# A Helical Minibinder for a MarR Family Regulator

A helical glutamine, able both to hydrogen-bond and to pack against nonpolar groups, lies at the center of this site, with arginines toward the edges. The target is a MarR family transcriptional regulator from Pseudomonadota.

Target sequence: MKIKPGLGELLRYLAELVDKGSEETYRNMNIRYRPRFTPVLRAMHEGAVTIQDVTAATRLTQGAVSQSVALMEQEGIVSRQQLSDGRSSALTLTPEGEALTRRLLSHWEAIFGAIATLEQDAGWPVMRSLETLIHCLETRGFQERIALASASSSVIGEQHAINRK

Starting binder, 67 residues: GLTLKERLVQFAKENYPDPENLTPEEHSDLVGAFMEWLQDNGELKDYTSDELDALSGSYDYVLEATR

Folding the sequences together gives this model.
């Protein structure tokens, strides 16, 4: 019996291929950019002001957002300003962060252009399909789907045989 | 003194009741809280961003060190 790669293995290798291409592109641009910053920058571009705003706008935990923000502060990409309520801090881009973001916006346009050619070569809407799969798994997790498949294999076999004629 | 990872372990012991049983999500929150704590204390600047970024891979180290 041949054992095919599972969904997780295929997704990890796909991510590896994409990340390698992105790393090579960032190197050619002479920038050291951590892809983990992208959800934070995207959220800020769309109006997020606090770590809580960023967390609400992403699929990241507050801890993961806090980690990225701390690194971005250390690298001089963002800074904090205390809000007038005295309880929270607004995140803002530094001049260096603004310059980086302008370069990244042009690059992200090119990345989505590359994704479009990949979808043309593959013959189906990869990005929309992945978003749909994510929603499906958030609604009914993979463990539940495995359990159902295990319980249903004998029943499905009987139904399939009945319906074939 | 303590290395950055050793300081993370000390922070975990002081702020989590059961650090040897952290989930990966809880570990991510731990690392985030630790970095915010370093920021609040003015100590974040004492480490490179590469050293800090490497903390995201400390899950097994934290579990083993707190066992």
């Amino acid at each position: 019996m041949k054992i095919k790669p599972g969904l997780g293995e295929l997704l990890r290798y796909l991510a590896e291929l994409v990340d390698k291409g992105s790393e090579e592109t960032y190197r050619n641009m002479n920038i050291r950019y951590r892809p983990r910053f992208t959800p934070v920058l995207r959220a800020m571009h769309e109006g997020a002001v606090t770590i809580q705003d960023v967390t609400a706008a992403t699929r990241l935990t507050q801890g993961a957002v806090s980690q990225s923000v701390a690194l971005m502060e250390q690298e001089g990409i963002v800074s904090r300003q205390q809000l007038s309520d005295g309880r929270s801090s607004a995140l803002t881009l530094t001049p260096e962060g603004e310059a980086l973001t302008r370069r990244l916006l042009s690059h992200w346009e090119a990345i989505f252009g590359a994704i479009a050619t990949l979808e043309q070569d593959a013959g189906w809407p990869v990005m929309r399909s992945l978003e749909t799969l994510i929603h499906c798994l958030e609604t009914r997790g993979f463990q539940e789907r495995i359990a159902l498949a295990s319980a249903s294999s004998s029943v499905i076999g009987e139904q399939h045989a009945i319906n074939r004629k | 003194g303590l290395t950055l990872k050793e300081r993370l372990v000390q922070f975990a012991k002081e702020n989590y009741p059961d650090p040897e049983n952290l989930t990966p999500e809880e570990h991510s929150d731990l690392v985030g809280a630790f970095m915010e704590w370093l920021q609040d204390n003015g100590e974040l600047k004492d480490y490179t961003s590469d050293e800090l970024d490497a903390l995201s891979g400390s899950y097994d180290y934290v579990l083993e060190a707190t066992r």

Every structure and outcome here is a model's prediction, and none is a laboratory measurement. Each step mutates the template, meaning the best design so far. Target residues are labeled as such, and all others belong to the binder.

## The contact faces of helices 2 and 3

Step 1, D29Q/D53V/S56Y, is predicted to be very damaging. In the template, Asp29 on helix 2 hydrogen-bonds to the backbone of target Gly63. On helix 3, Asp53 forms salt bridges with target Arg34 and Arg36, while Ser56 only grazes the surface. The variant cannot be placed reliably, plausibly because valine leaves those arginines unpaired.

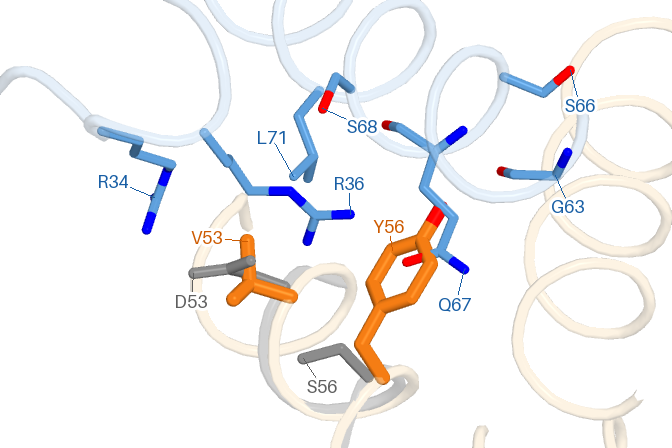
D53V/S56Y laid onto the template's pose near target Arg34, Arg36 and Gln67, with old side chains gray, new ones orange and target residues blue. The close-ups each come from a single predicted structure, whose polar contacts are dashed; the text goes by what most predictions agree on, which may be fewer bonds.

In step 2, M35I/S49L is strongly disfavored by the calculation. Met35 normally rests against target Gln67 and Ala70, and Ser49 hydrogen-bonds to target Arg34 and Glu75. Isoleucine lacks methionine's reach and leucine lacks serine's hydroxyl, so either could explain why no convincing complex emerges.

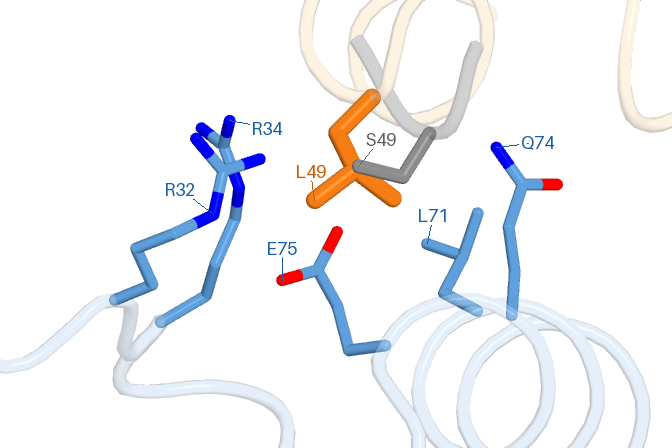
S49L beside target Arg34, Leu71 and Glu75.

Step 3, S28Q/G32N, underperforms badly in silico. Ser28 had hydrogen-bonded to target Gln67, and Gly32 had skimmed target Gly63, Ser66 and Gln67. The binding mode becomes uncertain, perhaps because larger side chains hold helix 2 away from the target.

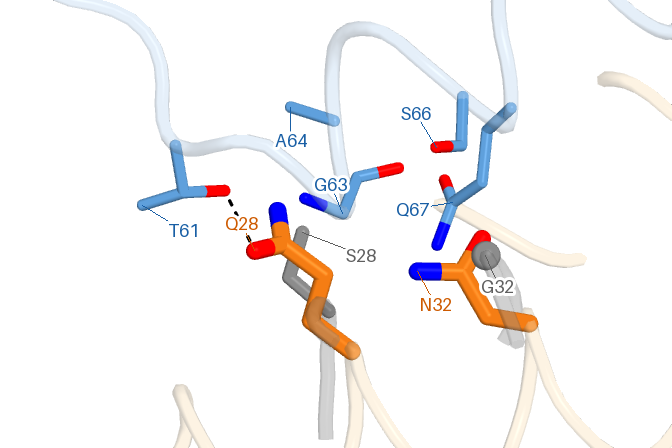
S28Q/G32N facing target Thr61, Gly63 and Gln67.

G32T/T48L, step 4, is expected to hurt greatly and yields no dependable pose. Thr48, in the loop between the two helices, makes only glancing contact with target Gln74. Suspicion therefore falls on position 32, where a branched threonine may not fit.

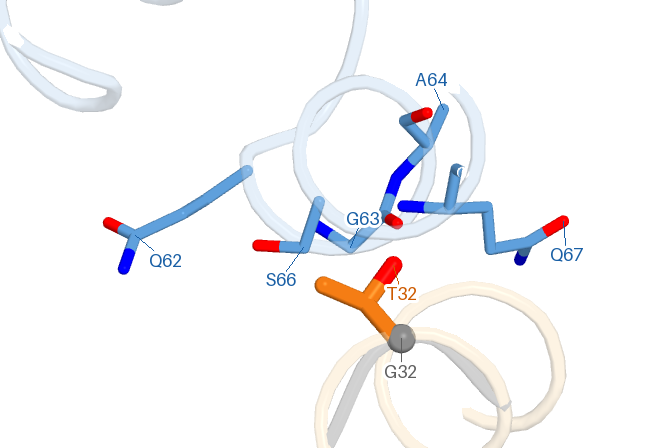
G32T overlaid on the template's pose, near target Gly63, Ser66 and Gln67.

Step 5 introduces D50H/D53W, which the calculation heavily disfavors. Asp50 had paired with target Arg32 and Arg34, forming an acidic patch with Asp53. Removing both charges opposite a cluster of arginines probably explains why the binder finds no clear position.

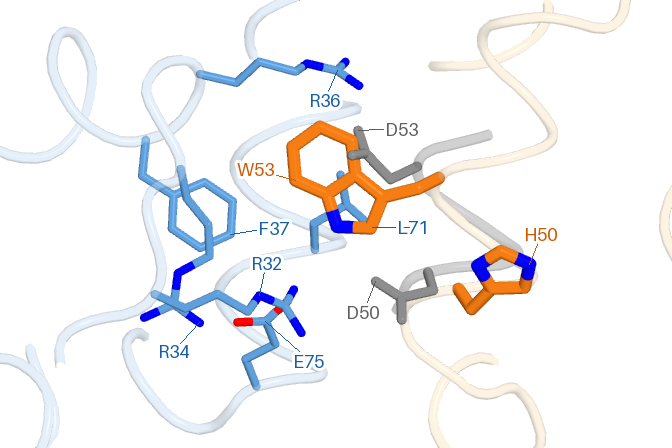
D50H/D53W among target Arg32, Arg34 and Arg36.

## Helix 2 and the adjoining loop

Step 6, D29E/Q39H, is predicted to be advantageous and becomes the template. Glu29 keeps the bond to the backbone of target Gly63, while His39 keeps the bond to target Glu73 and adds packing against target Arg80. Elsewhere, Ser28 trades its bonds with target Gln67 for one with target Thr61, Met35 reaches target Leu71, and Ser49 releases target Arg34. Either the longer acid or the flat ring could account for the gain.

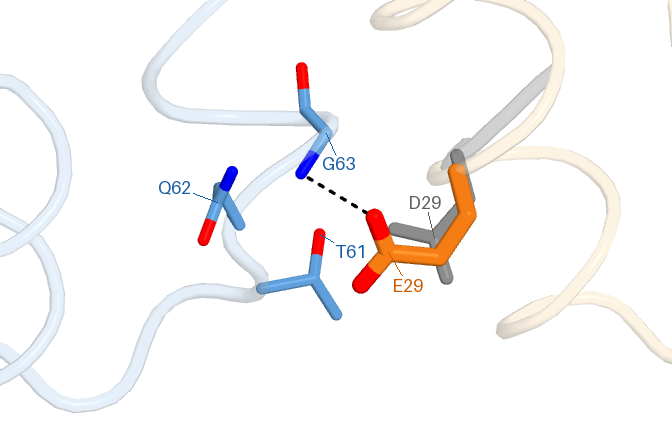
D29E next to target Thr61, Gln62 and Gly63.

Step 7, E29K/Y47V, falls far below the new template in silico, with no trustworthy pose. Lysine cannot accept a backbone hydrogen bond from target Gly63 as glutamate can. Tyr47 bonds to target Gln74 through its own backbone, so any harm from valine may come from reshaping the loop.

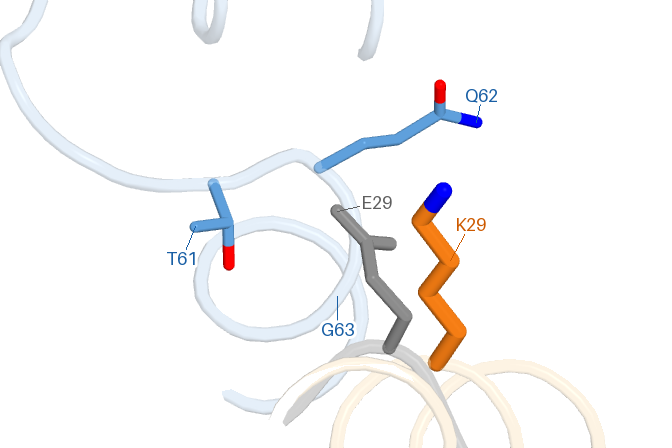
E29K alongside target Thr61, Gln62 and Gly63.

In step 8, E29K/M35E/K45R is expected to hurt severely, and the binder's placement is unresolved. Besides reversing the charge at 29, it puts a carboxylate where Met35 lay against target Gln67, Ala70 and Leu71, a likely desolvation cost. K45R is a conservative change at the rim.

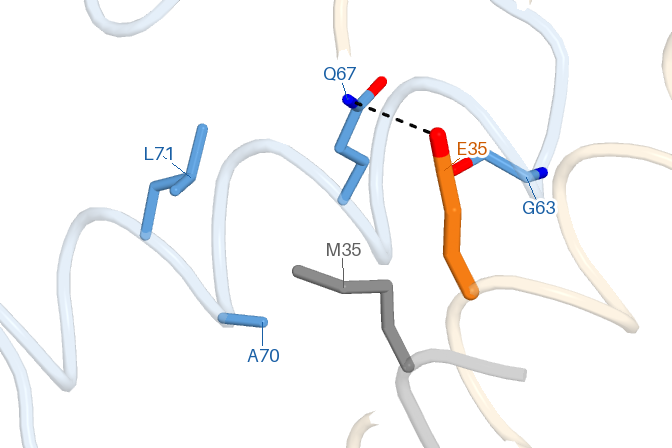
M35E opposite target Gln67, Ala70 and Leu71.

E36G/K45G, step 9, is predicted to be highly damaging. Glu36 had packed against target Ser66 and formed a salt bridge with target Arg80, and glycine does neither. Position 45 still just brushes target Gln74. The lost ion pair is a likely cause, although two glycines may also loosen the helix and loop.

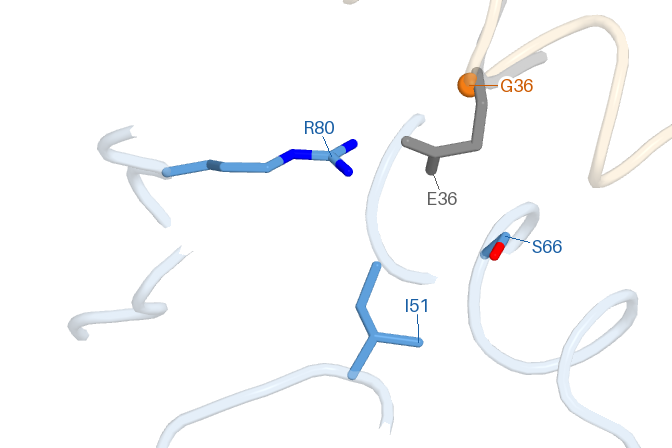
E36G with target Ile51, Ser66 and Arg80.

Step 10, G32A/M35F, underperforms by a wide margin in silico. Ala32 now presses on target Gly63, and Phe35 meets the same residues as methionine did. Ser28 shifts from target Thr61 back to target Gln67. Crowding is possible, but the contacts do not explain so large a loss.

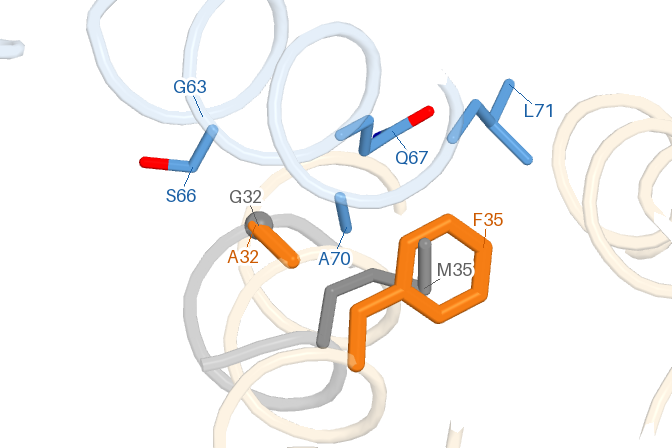
G32A/M35F against target Gly63, Gln67, Ala70 and Leu71.

## The central glutamine and its flanks

Step 11 combines E29D/S49T/L55V and is sharply disfavored by the calculation. Asp29 retains the bond to target Gly63, and Thr49 retains the bond to target Glu75 while adding packing against target Arg34 and Leu71. However, Val55 loses leucine's faint contact with target Gln67, and Asp50 loses its salt bridge to target Arg32. Helix 3 may sit less well despite the added packing.

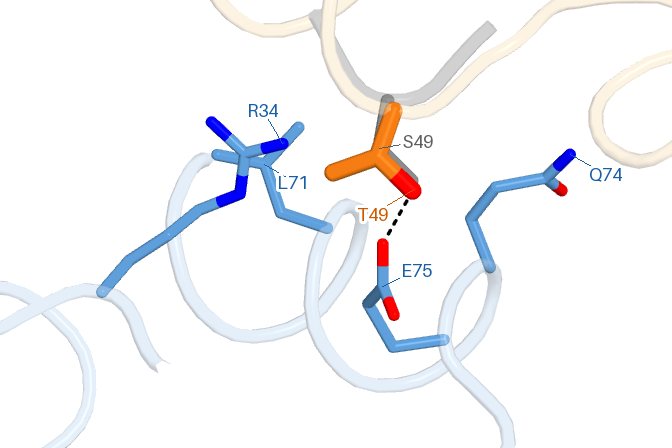
S49T amid target Arg34, Leu71, Gln74 and Glu75.

In step 12, S28E/H39Q/Y59R is expected to help, and all three mutations are carried forward. Like serine, Glu28 hydrogen-bonds to target Thr61, but it packs against target Ala64 instead of bonding to it, and its backbone engages target Gln67. Gln39 still contacts target Glu73 and Arg80, and Ser49 regains target Arg34. Position 59 has no lasting contact before or after. Glu28 is a plausible contributor, though its effect is not isolated.

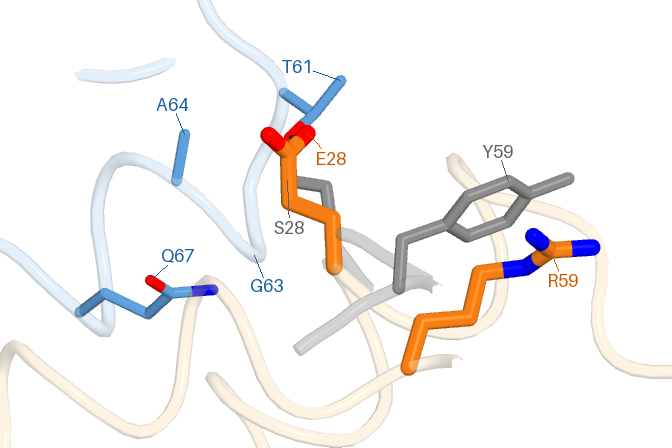
S28E/Y59R, shown with target Thr61, Ala64 and Gln67.

Step 13, E28H/M35F/K45T, is predicted to do serious damage and leaves no credible complex. Histidine removes the carboxylate beside target Thr61, and phenylalanine again replaces a flexible chain over target Gln67 and Ala70 with a rigid ring. Either seems likelier to matter than the peripheral change at 45.

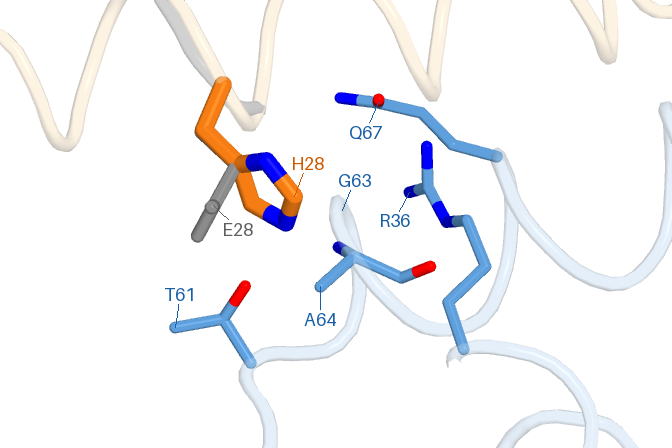
E28H superimposed on the template's pose, near target Thr61, Ala64 and Gln67.

With E28N/E29F/D50Q, step 14 greatly underperforms in silico. The mutations remove the acids facing target Thr61, Gly63, Arg32 and Arg34. Weakening both ends of the interface at once may be why no pose is well defined.

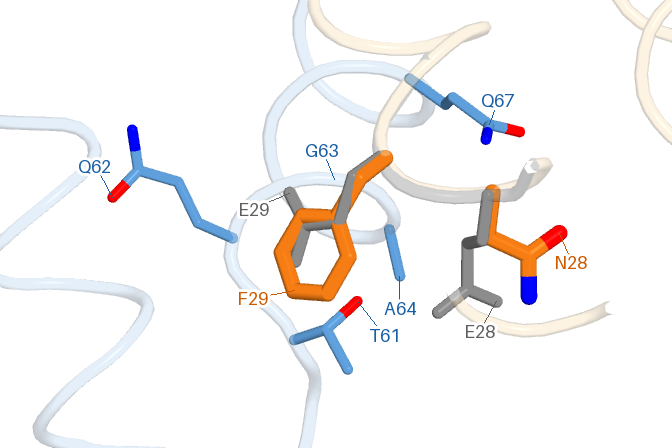
E28N/E29F laid onto the template's pose beside target Thr61, Gly63 and Ala64.

Step 15, V31T/Y47N, is strongly disfavored, and the calculation cannot settle on a binding mode. Threonine puts a hydroxyl where Val31 packed against target Gln67. Asparagine could in principle keep the backbone bond to target Gln74, but the loop may depend on the tyrosine ring for its shape.

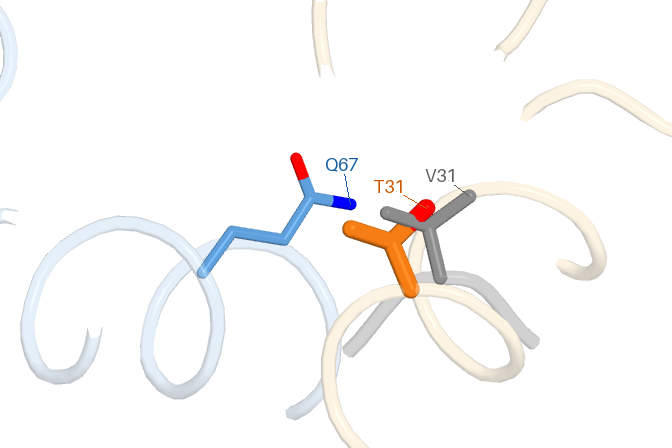
V31T overlaid on the template's pose next to target Gln67.

In step 16, E29D/S56D is expected to hurt. Asp29 preserves the bond to target Gly63, while Asp56 grazes target Gln67, as serine did, and approaches target Arg36 without forming a salt bridge. These contacts offer no clear explanation, although the shorter acid at 29 also appeared in step 11.

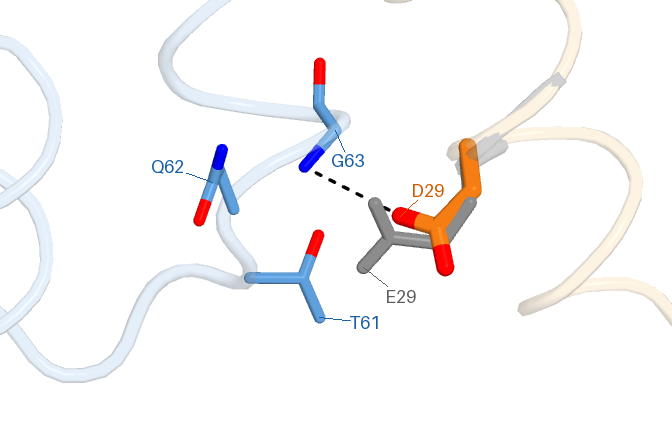
E29D near target Thr61, Gln62 and Gly63.

Step 17, Y16V/Q39H, outperforms the template in silico and replaces it. His39 gives up glutamine's packing against target Glu73 but keeps the hydrogen bond and the contact with target Arg80. Leu44 gains packing and a backbone hydrogen bond with target Gln74. Loop position 16 makes no persistent contact, so any effect there is presumably indirect. Histidine may suit position 39, but step 12 improved while removing it.

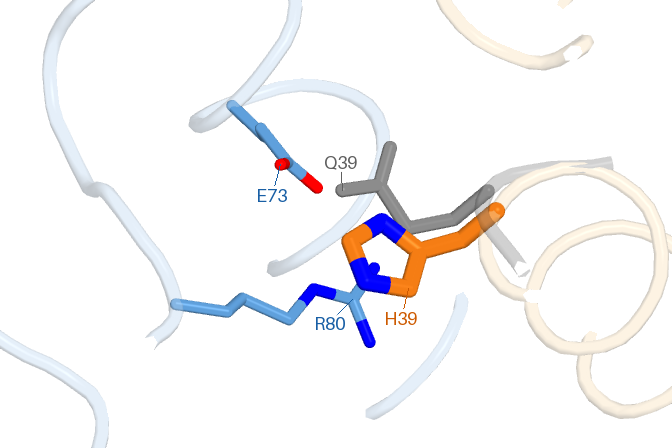
Q39H with target Glu73 and Arg80.

## The interface as a whole

The best design comes from step 17. It carries Y16V/S28E/D29E/Q39H/Y59R, has a confidently predicted interface and far outperforms the starting binder in silico.

Final sequence: GLTLKERLVQFAKENVPDPENLTPEEHEELVGAFMEWLHDNGELKDYTSDELDALSGSRDYVLEATR

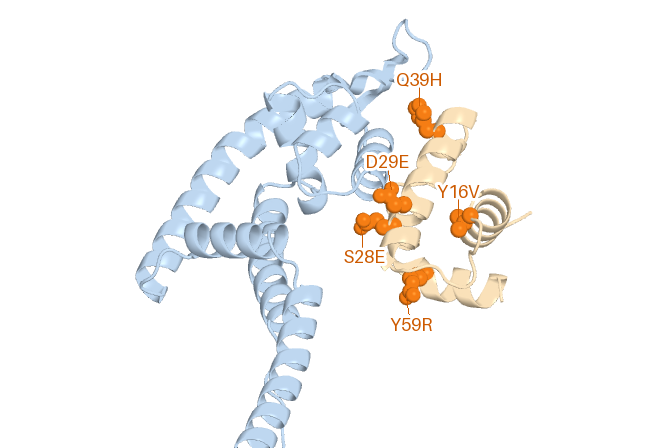
The final complex, with the target pale blue, the binder pale orange and side chains that differ from the start as orange spheres.

Because every step changes several residues, preferences at single positions remain inferences. The predictions favor acids at both ends of the site: Glu28 and Glu29 toward target Thr61 and Gly63, and Asp50 and Asp53 toward target Arg32, Arg34 and Arg36. They also favor Glu36 opposite target Arg80, a hydrogen-bonding histidine or glutamine at 39 for target Glu73, and a small serine at 49 for target Glu75.

Between these polar contacts, the favored designs cover target Gln67, Ala70, Leu71 and Gln74 with nonpolar Val31, Met35, Leu44 and Leu52, and they retain Gly32 and the loop's Tyr47. The changes to avoid, by these predictions, are removing or reversing the interface's negative charges, adding a side chain at 32, and replacing Met35 with a branched, aromatic or acidic residue.